# Editing a minibinder against phospholipase D

The starting design was a 91-residue helical minibinder, and its target was a phospholipase D sequence from Rhodospirillales, possibly a single domain of the protein. The model could not settle on how this binder sat on the target. All structures and binding effects here were computational predictions, not measurements.

Target: MILSLSASPAAATEIIGVCFTPGEACTDLIVDQIASARRQVLVQAYSFTSPDIVTALADAKRRGVDVQVILDKSNVCKDRGECEKKGALAAKALKEAGVPVFIDRAHAIAHNKIMVIDQSRVITGSFNFSQAAQDRNAENVLVISDNALAHRYRANWREHGAHSTALSPQQNLANNQGILVNRPGQ

Starting binder: MSLSFDERRRRFREAMRRLRRFLRRFGDREMERILREFEGFDGSPDDDDDDFDLVMQKISYAAYRIIKDDDDRAEFKRLFREVRRQYIRLR

The predicted pose of the binder on its target:
């Protein structure tokens, strides 16, 4: 048998986006990657407040894409008083769109800014998914197409998902209309 | 050559008016309340960036709920981005 030159082509690693703020439209790069998703978007985020990114994820869910989000605990309103915390508003919007949102409380800070798209693309960098990252901060974003890398990132996402808890209706009720709904009775 | 502050402020206010006018066509009570908060931003140096981001979040999420037509969604996105662009140029 001749040594096959037609070994199944491994997907080549490709850097498909590099973006820096200030000055470049990094939110648009991220939104474009979400809009291209066909099967799955997994999100692991710290500050998560960008309206364009939230609505892009809601749109992907509406198309039938499997969208799941893990957020740091800093995005959750406490049980007392009114809360218009930007992260809680974003989490509420995602839940209303049917997107599962999970809260990671296991760390001092769950500080990732990562998306895994279609088990093939990874978004990473310093860029929190926030308006401040786009408008006021110096950030970098990298978009990498690599199946093995995406598998590793997905495995890490699942590992943190295993100790994360689903956002409850009470924790999800930050709004500008009034007082948070009390937790269920202990 | 950059525009003067007064010209940039005028453009910001104009972008704000266009977005408000567009959104009011849908007759939504929650959106109308949000738009009253939005009117509080006049391009002054005293406008707070975090407060502006908050009201823009509220607008975007409410618009996603009330606007269903694809052409209207595209128009919203264009007007919304223009307001954000003009705001950044003031800061």
């Amino acid at each position: 048998m001749i040594l096959s030159l037609s070994a199944s082509p491994a997907a080549a690693t490709e850097i498909i986006g590099v973006c820096f703020t200030p000055g470049e439209a990094c939110t648009d790069l991220i939104v474009d990657q979400i809009a291209s998703a066909r099967r799955q978007v997994l999100v692991q985020a710290y500050s998560f407040t960008s309206p364009d990114i939230v609505t892009a994820l809601a749109d992907a869910k509406r198309r039938g894409v499997d969208v799941q989000v893990i957020l740091d605990k800093s995005n959750v309103c406490k049980d007392r008083g009114e809360c218009e915390k930007k992260g809680a508003l974003a989490a509420k919007a995602l839940k209303e769109a049917g997107v599962p949102v999970f809260i990671d409380r296991a760390h001092a800070i769950a500080h990732n800014k990562i998306m895994v798209i279609d088990q093939s693309r990874v978004i990473t960098g310093s860029f929190n998914f926030s308006q401040a990252a786009q408008d006021r901060n110096a950030e970098n974003v990298l978009v990498i197409s690599d199946n093995a890398l995406a598998h590793r990132y997905r495995a890490n996402w699942r590992e943190h998902g295993a100790h994360s808890t689903a956002l409850s209706p009470q924790q999800n009720l930050a709004n500008n209309q009034g007082i948070l709904v009390n937790r269920p009775g202990q | 050559m950059s525009l003067s502050f007064d010209e940039r402020r005028r453009r910001f206010r104009e972008a704000m008016r266009r977005l408000r006018r567009f959104l009011r066509r849908f007759g939504d009570r929650e959106m109308e309340r949000i738009l009253r908060e939005f009117e509080g931003f006049d391009g002054s140096p005293d406008d707070d960036d975090d407060d502006f981001d908050l009201v823009m979040q509220k607008i975007s999420y409410a618009a996603y709920r009330i606007i269903k037509d694809d052409d209207d969604r595209a128009e919203f996105k264009r007007l919304f981005r223009e307001v954000r662009r003009q705001y950044i140029r003031l800061r």

Each variant was compared with the working design, meaning the best so far. Edits always refer to the binder.

## 1. Y64F and R84E

Y64F removed a hydroxyl on helix 3, and R84E reversed a charge on helix 4. Neither original residue had reliable contacts. Binding after these edits was predicted to be weaker, and they were dropped. The placement remained uncertain, leaving no structural explanation.

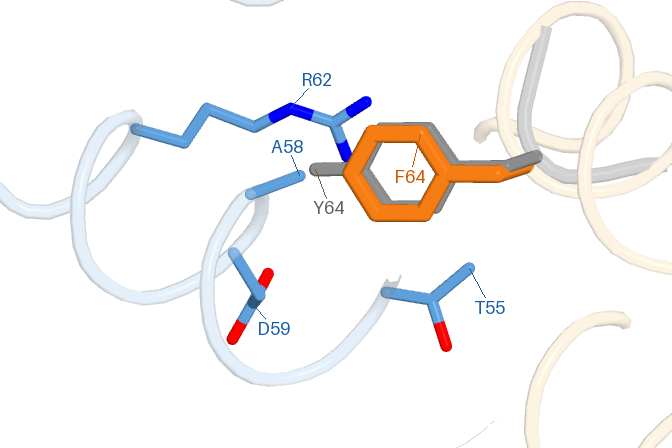
Y64F near target Thr55, Ala58, Asp59 and Arg62, with the old side chain gray, the new one orange and target residues blue. In every panel, a dashed line is a polar contact in that particular model; the text goes by what most predictions agree on, which may be fewer bonds.

## 2. S4T

S4T added a methyl group on helix 1, where Ser4 had no known partner. Edited this way, the binder was expected to bind about as strongly, so Ser4 stayed. The threonine made no lasting contact with the target.

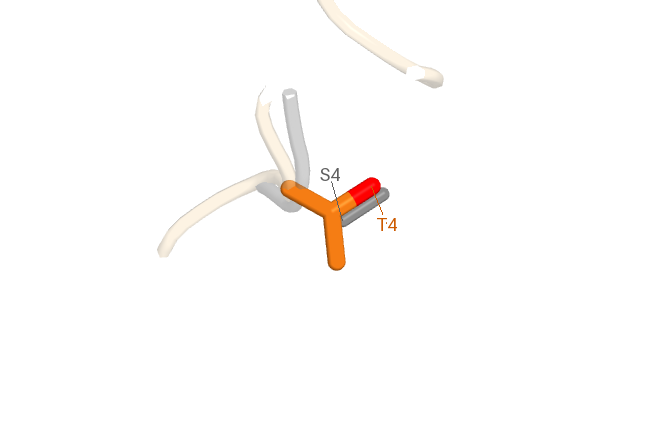
S4T, with no target residue close enough to draw.

## 3. L54T and R73A

L54T put a small polar residue on helix 3, while R73A removed a positive charge from helix 4, both at sites without established contacts. The mutant showed diminished predicted binding and was discarded. Its pose was too uncertain to reveal why.

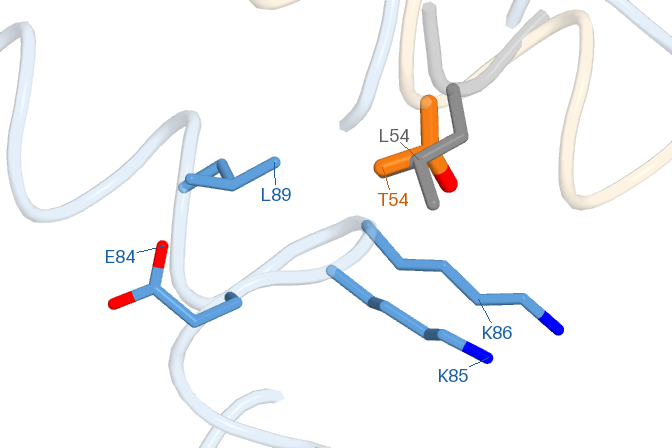
L54T near target Glu84, Lys85, Lys86 and Leu89.

## 4. E30N and L54K

E30N neutralized a charge on helix 2, and L54K added one on helix 3. Neither site yet had a known partner. The pair probably impaired binding, according to the model, and was left behind. Again, no dependable pose emerged.

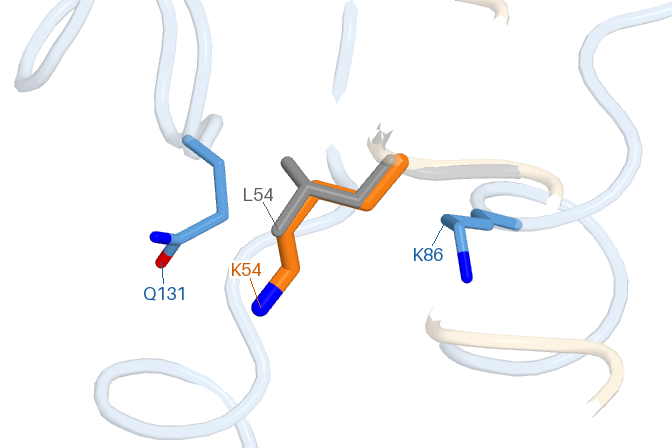
L54K near target Lys86 and Gln131, with the old binder laid onto the new pose.

## 5. S2P, F38L and E39A

S2P on helix 1 came with F38L and E39A on helix 2, all at positions with unresolved contacts. These changes did not appreciably alter predicted affinity and were not kept. None of the new residues engaged the target consistently.

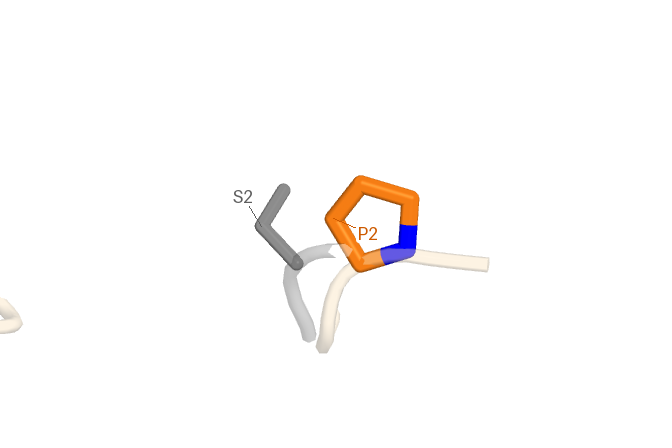
S2P, with no target residue within drawing range.

## 6. D49S

D49S replaced an acid on helix 3, whose contacts were unknown, with a small neutral residue. When it was modeled, the complex was stabilized, and this became the working design.

The binder now had a credible pose, with Ser49 just brushing target Arg136. So faint a contact hardly explained the gain. Removing an acid from an aspartate-rich stretch may have eased repulsion within the binder.

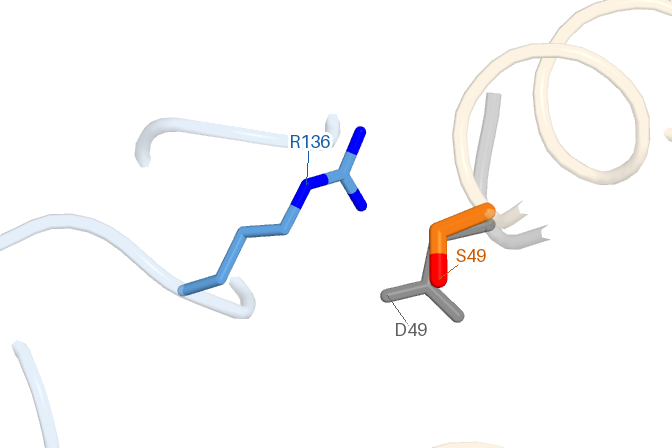
D49S beside target Arg136.

## 7. L54I

Binder Leu54 lay against target Glu84 and Lys86, and L54I moved its branch closer to the backbone. Binding after this edit was predicted to be weaker, so leucine stayed.

The pose became uncertain again. Since the two residues are similarly greasy, shape likely mattered, which would also fit the earlier threonine and lysine variants.

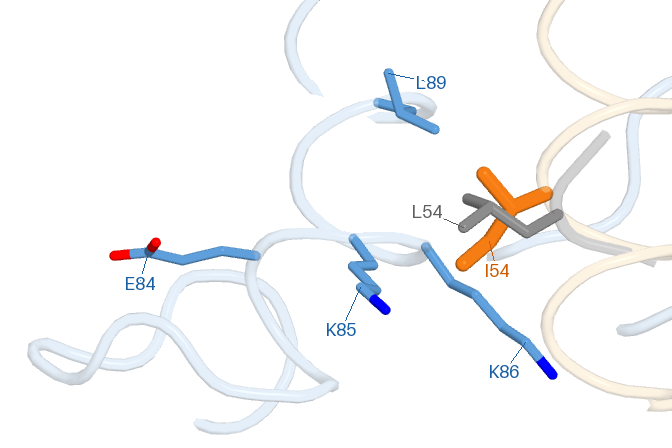
L54I near target Glu84, Lys85, Lys86 and Leu89.

## 8. Q57W, Y61E and R84L

On helix 3, Gln57 hydrogen-bonded to the target backbone at Thr49 and Lys86. Tyr61 also bonded to the Thr49 backbone and nestled against target Pro51, Val54, Leu89, Ala90 and Ala93. On helix 4, Arg84 formed a salt bridge with target Asp52 and leaned on Gln131.

With Q57W, Y61E and R84L, the binder was expected to bind far less strongly, and the variant was rejected. It had no reliable placement. A charge on that hydrophobic patch was plausibly costly, as was losing the glutamine's amide, but the effects could not be separated.

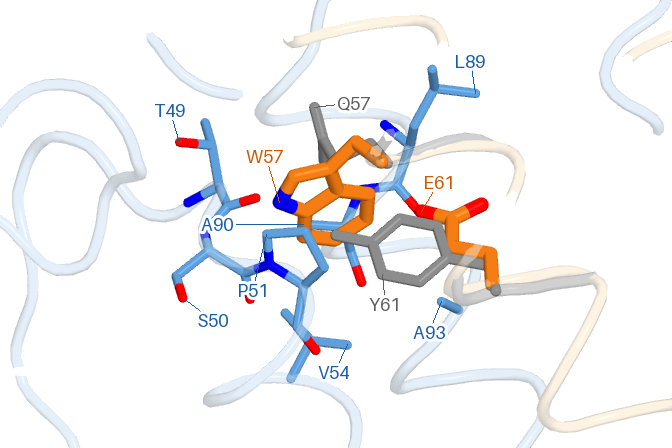
Y61E and Q57W laid onto the earlier pose, near target Thr49, Pro51, Val54 and Leu89.

## 9. R81K and R84N

R81K and R84N shortened two helix 4 arginines, which paired with target Asp28 and Asp52 respectively. The mutant showed enhanced predicted binding, and both edits joined the working design.

Lys81 kept the Asp28 salt bridge, while Asn84 only grazed target Gln131. Binder Leu54 reached target Leu89, binder Tyr64 bonded to the target's Ala58 backbone, and binder Asp53 no longer crowded target Asp135. Shorter side chains may have let the helices settle, though neither edit could be credited alone.

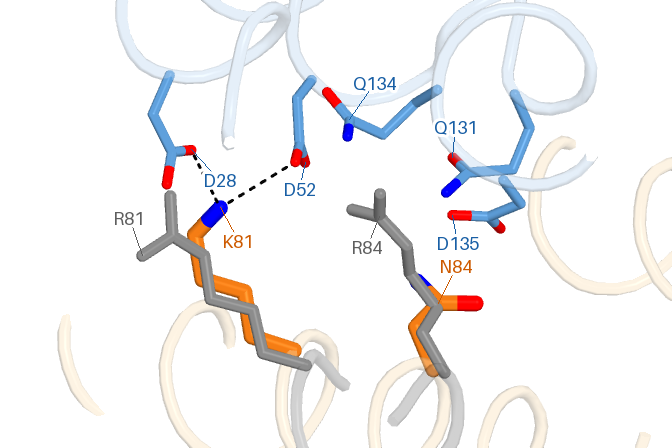
R81K and R84N near target Asp28, Asp52, Gln131 and Asp135.

## 10. E30A

E30A trimmed a helix 2 glutamate that had no persistent target contact. The model suggested that this probably impaired binding, so Glu30 stayed.

Alanine made no steady contact either. Binder Tyr64 lost its bond to the target's Ala58 backbone and rested against Arg62, but the contacts did not explain how the edit caused this.

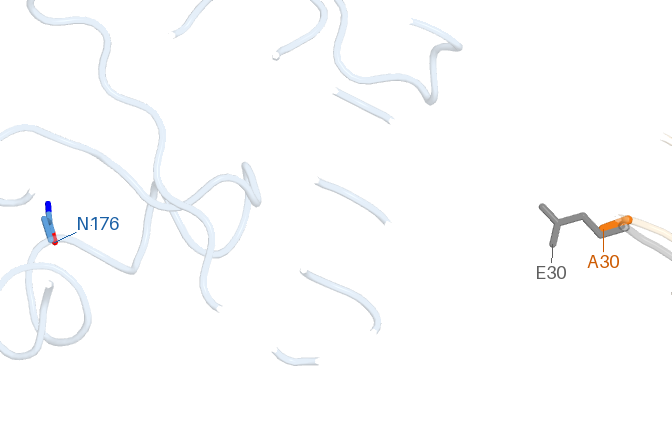
E30A with target Asn176.

## 11. S49K

Binder Ser49 rested against target Arg136, and S49K made it long and positive. The change sharply decreased predicted affinity and was discarded.

Lys49 still touched Arg136, now bringing like charges together, the likely cause. Relief of a repulsion between binder Glu37 and target Glu84 did not compensate. Serine had outdone both an acid and a base, suggesting a preference for something small and neutral.

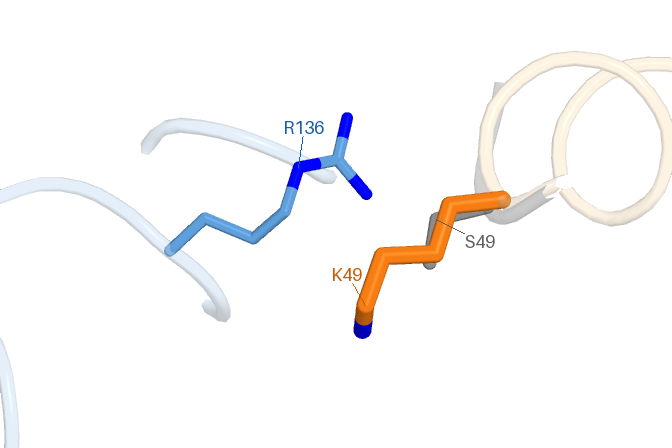
S49K beside target Arg136.

## 12. E30L, Y64W and D70N

Binder Tyr64 lay on target Thr55, Ala58 and Asp59, hydrogen-bonding to the Ala58 and Asp59 backbone and the Asp59 side chain. Glu30 and helix 4's Asp70 had no regular partners. When E30L, Y64W and D70N were modeled, the complex was destabilized, and none was retained.

Trp64 reached target Arg62 and Ala97 and kept a bond to Asp59, but lost the backbone bonds. Leu30 and Asn70 stayed clear of the target. The larger ring may have fitted poorly, though replacing Glu30 had already hurt on its own.

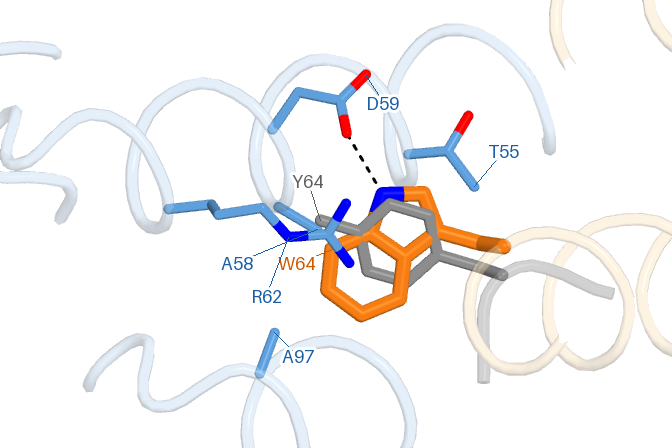
Y64W near target Thr55, Ala58, Asp59, Arg62 and Ala97.

## 13. N84Q

N84Q lengthened the binder amide that skimmed target Gln131. Binding after this edit was predicted to be stronger, and it entered the working design.

Gln84 hydrogen-bonded to target Asp52 and Gln131. The extra methylene apparently supplied the reach that asparagine lacked, without arginine's bulk. The gain came despite renewed crowding of binder Asp53 against target Asp135 and some lost packing at binder Leu54 and Gln57.

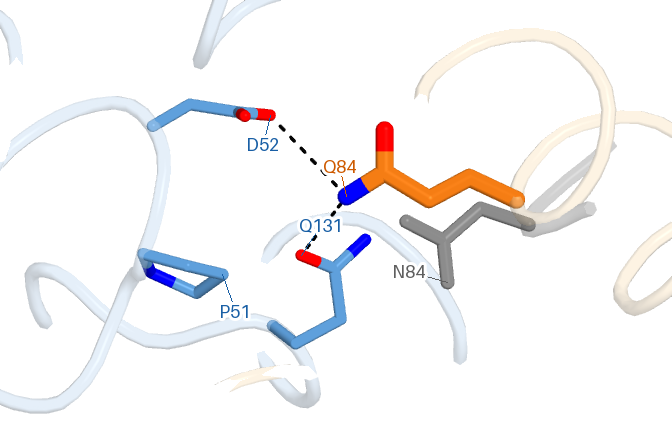
N84Q near target Pro51, Asp52 and Gln131.

## 14. L54Y, Q57N and R73S

Binder Leu54 touched target Lys86, and Gln57 bridged the target backbone at Thr49 and Lys86. Binder Arg73 paired with target Asp59, close to the like charge of Arg62. Given L54Y, Q57N and R73S, the binder was expected to bind much less strongly, so all were dropped.

The model could no longer place it with confidence. A bulky ring, a shortened amide and a missing charge could each have contributed.

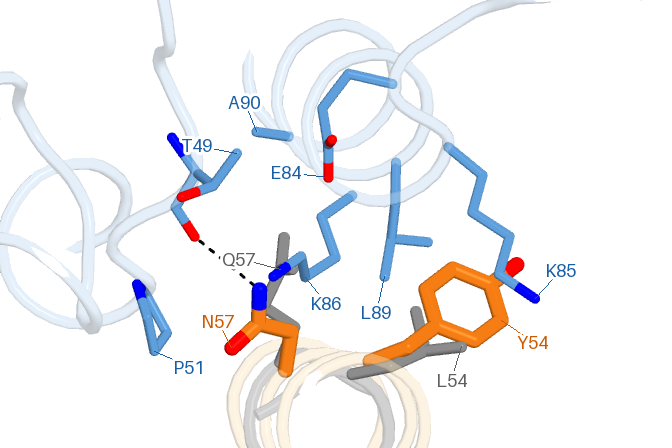
Q57N and L54Y near target Thr49, Pro51, Glu84, Lys86 and Leu89.

## 15. Y61H

Y61H put a smaller, more polar ring where the tyrosine covered the target's hydrophobic patch and bonded to its Thr49 backbone. The mutant's predicted binding was greatly diminished, and Tyr61 stayed.

No trustworthy pose remained. Histidine, like the earlier glutamate, probably could not cover this nonpolar surface well.

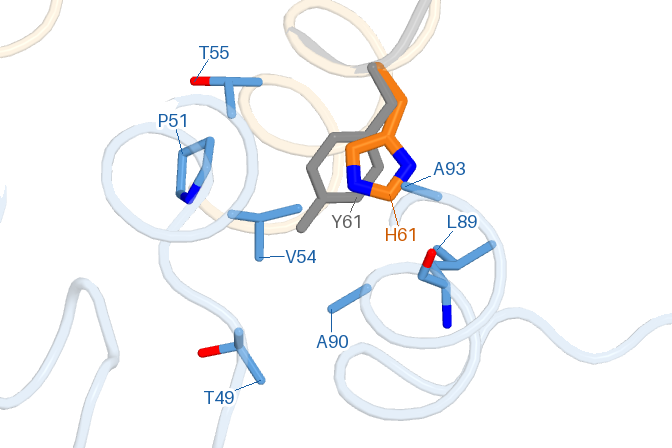
Y61H laid onto the earlier pose, near target Thr49, Pro51, Val54, Leu89, Ala90 and Ala93.

## 16. R73E

R73E reversed the binder charge that paired with target Asp59 and sat near Arg62. By the model's estimate, it probably impaired binding severely, and it was rejected.

Glu73 faced Asp59, turning attraction into repulsion, the likely source of the damage. Binder Lys58 also stopped packing on target Glu84, and binder Tyr61 lost its bond to the target's Thr49 backbone.

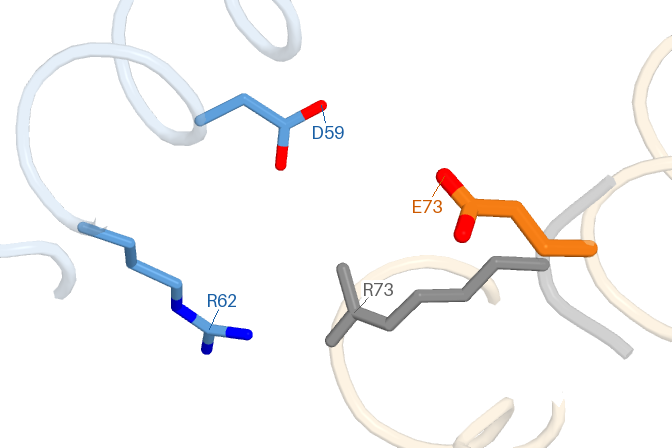
R73E near target Asp59 and Arg62.

## 17. R18D, I67V and R89P

R18D reversed a charge on helix 1, while I67V and R89P altered loop positions. None of the original residues touched the target steadily. Together, the changes increased predicted affinity and were kept.

The new residues made no steady contacts either. Binder Leu54 regained target Leu89, and binder Ile88 left target Asp135. The benefit was presumably indirect, and could not be assigned to any one edit.

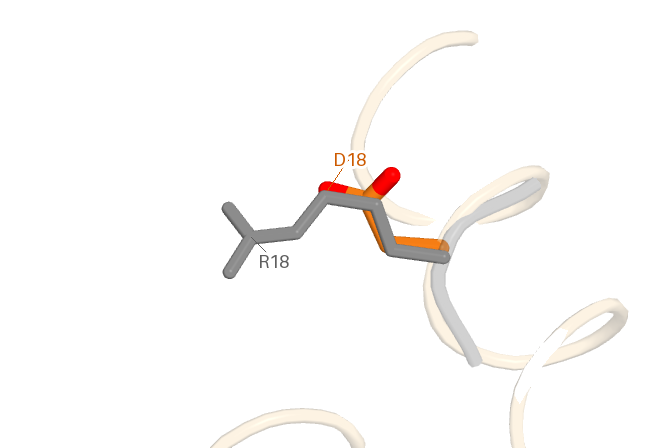
R18D, with no target residue near enough to show.

## What this target wants

The best design carried R18D, D49S, I67V, R81K, R84Q and R89P. It had a confidently modeled interface and far better predicted binding than the start.

Final binder: MSLSFDERRRRFREAMRDLRRFLRRFGDREMERILREFEGFDGSPDDDSDDFDLVMQKISYAAYRIVKDDDDRAEFKRLFKEVQRQYIPLR

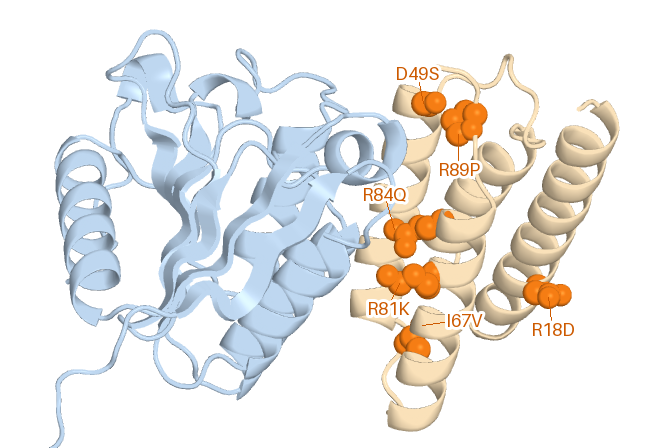
The final complex, with the target pale blue, the binder pale orange and side chains that differ from the start as orange spheres.

The predictions favored an interface carried by helices 3 and 4. On helix 3, they favored a large aromatic, Tyr61, over the target's Pro51, Val54, Leu89, Ala90 and Ala93 patch, with leucine at binder position 54 beside target Lys86 and Leu89. Binder Gln57 and Tyr64 supplied hydrogen bonds to the target backbone, though neither was tested alone. On helix 4, Phe80 covered target Pro51, and glutamine at 84 suited target Asp52 and Gln131.

Around this core, the modeled salt bridges joined binder Asp50 to target Lys86 and Arg136, binder Asp53 to target Arg136, binder Lys58 to target Glu84, and binder Lys81 to target Asp28. A small neutral residue was preferred at binder position 49.

The predictions argued against lysine at binder position 49, a smaller polar residue at 61, and replacing Leu54 or, for unclear reasons, Glu30. They also disfavored an acid at 73, although Arg73's salt bridge to target Asp59 was absent from the final model.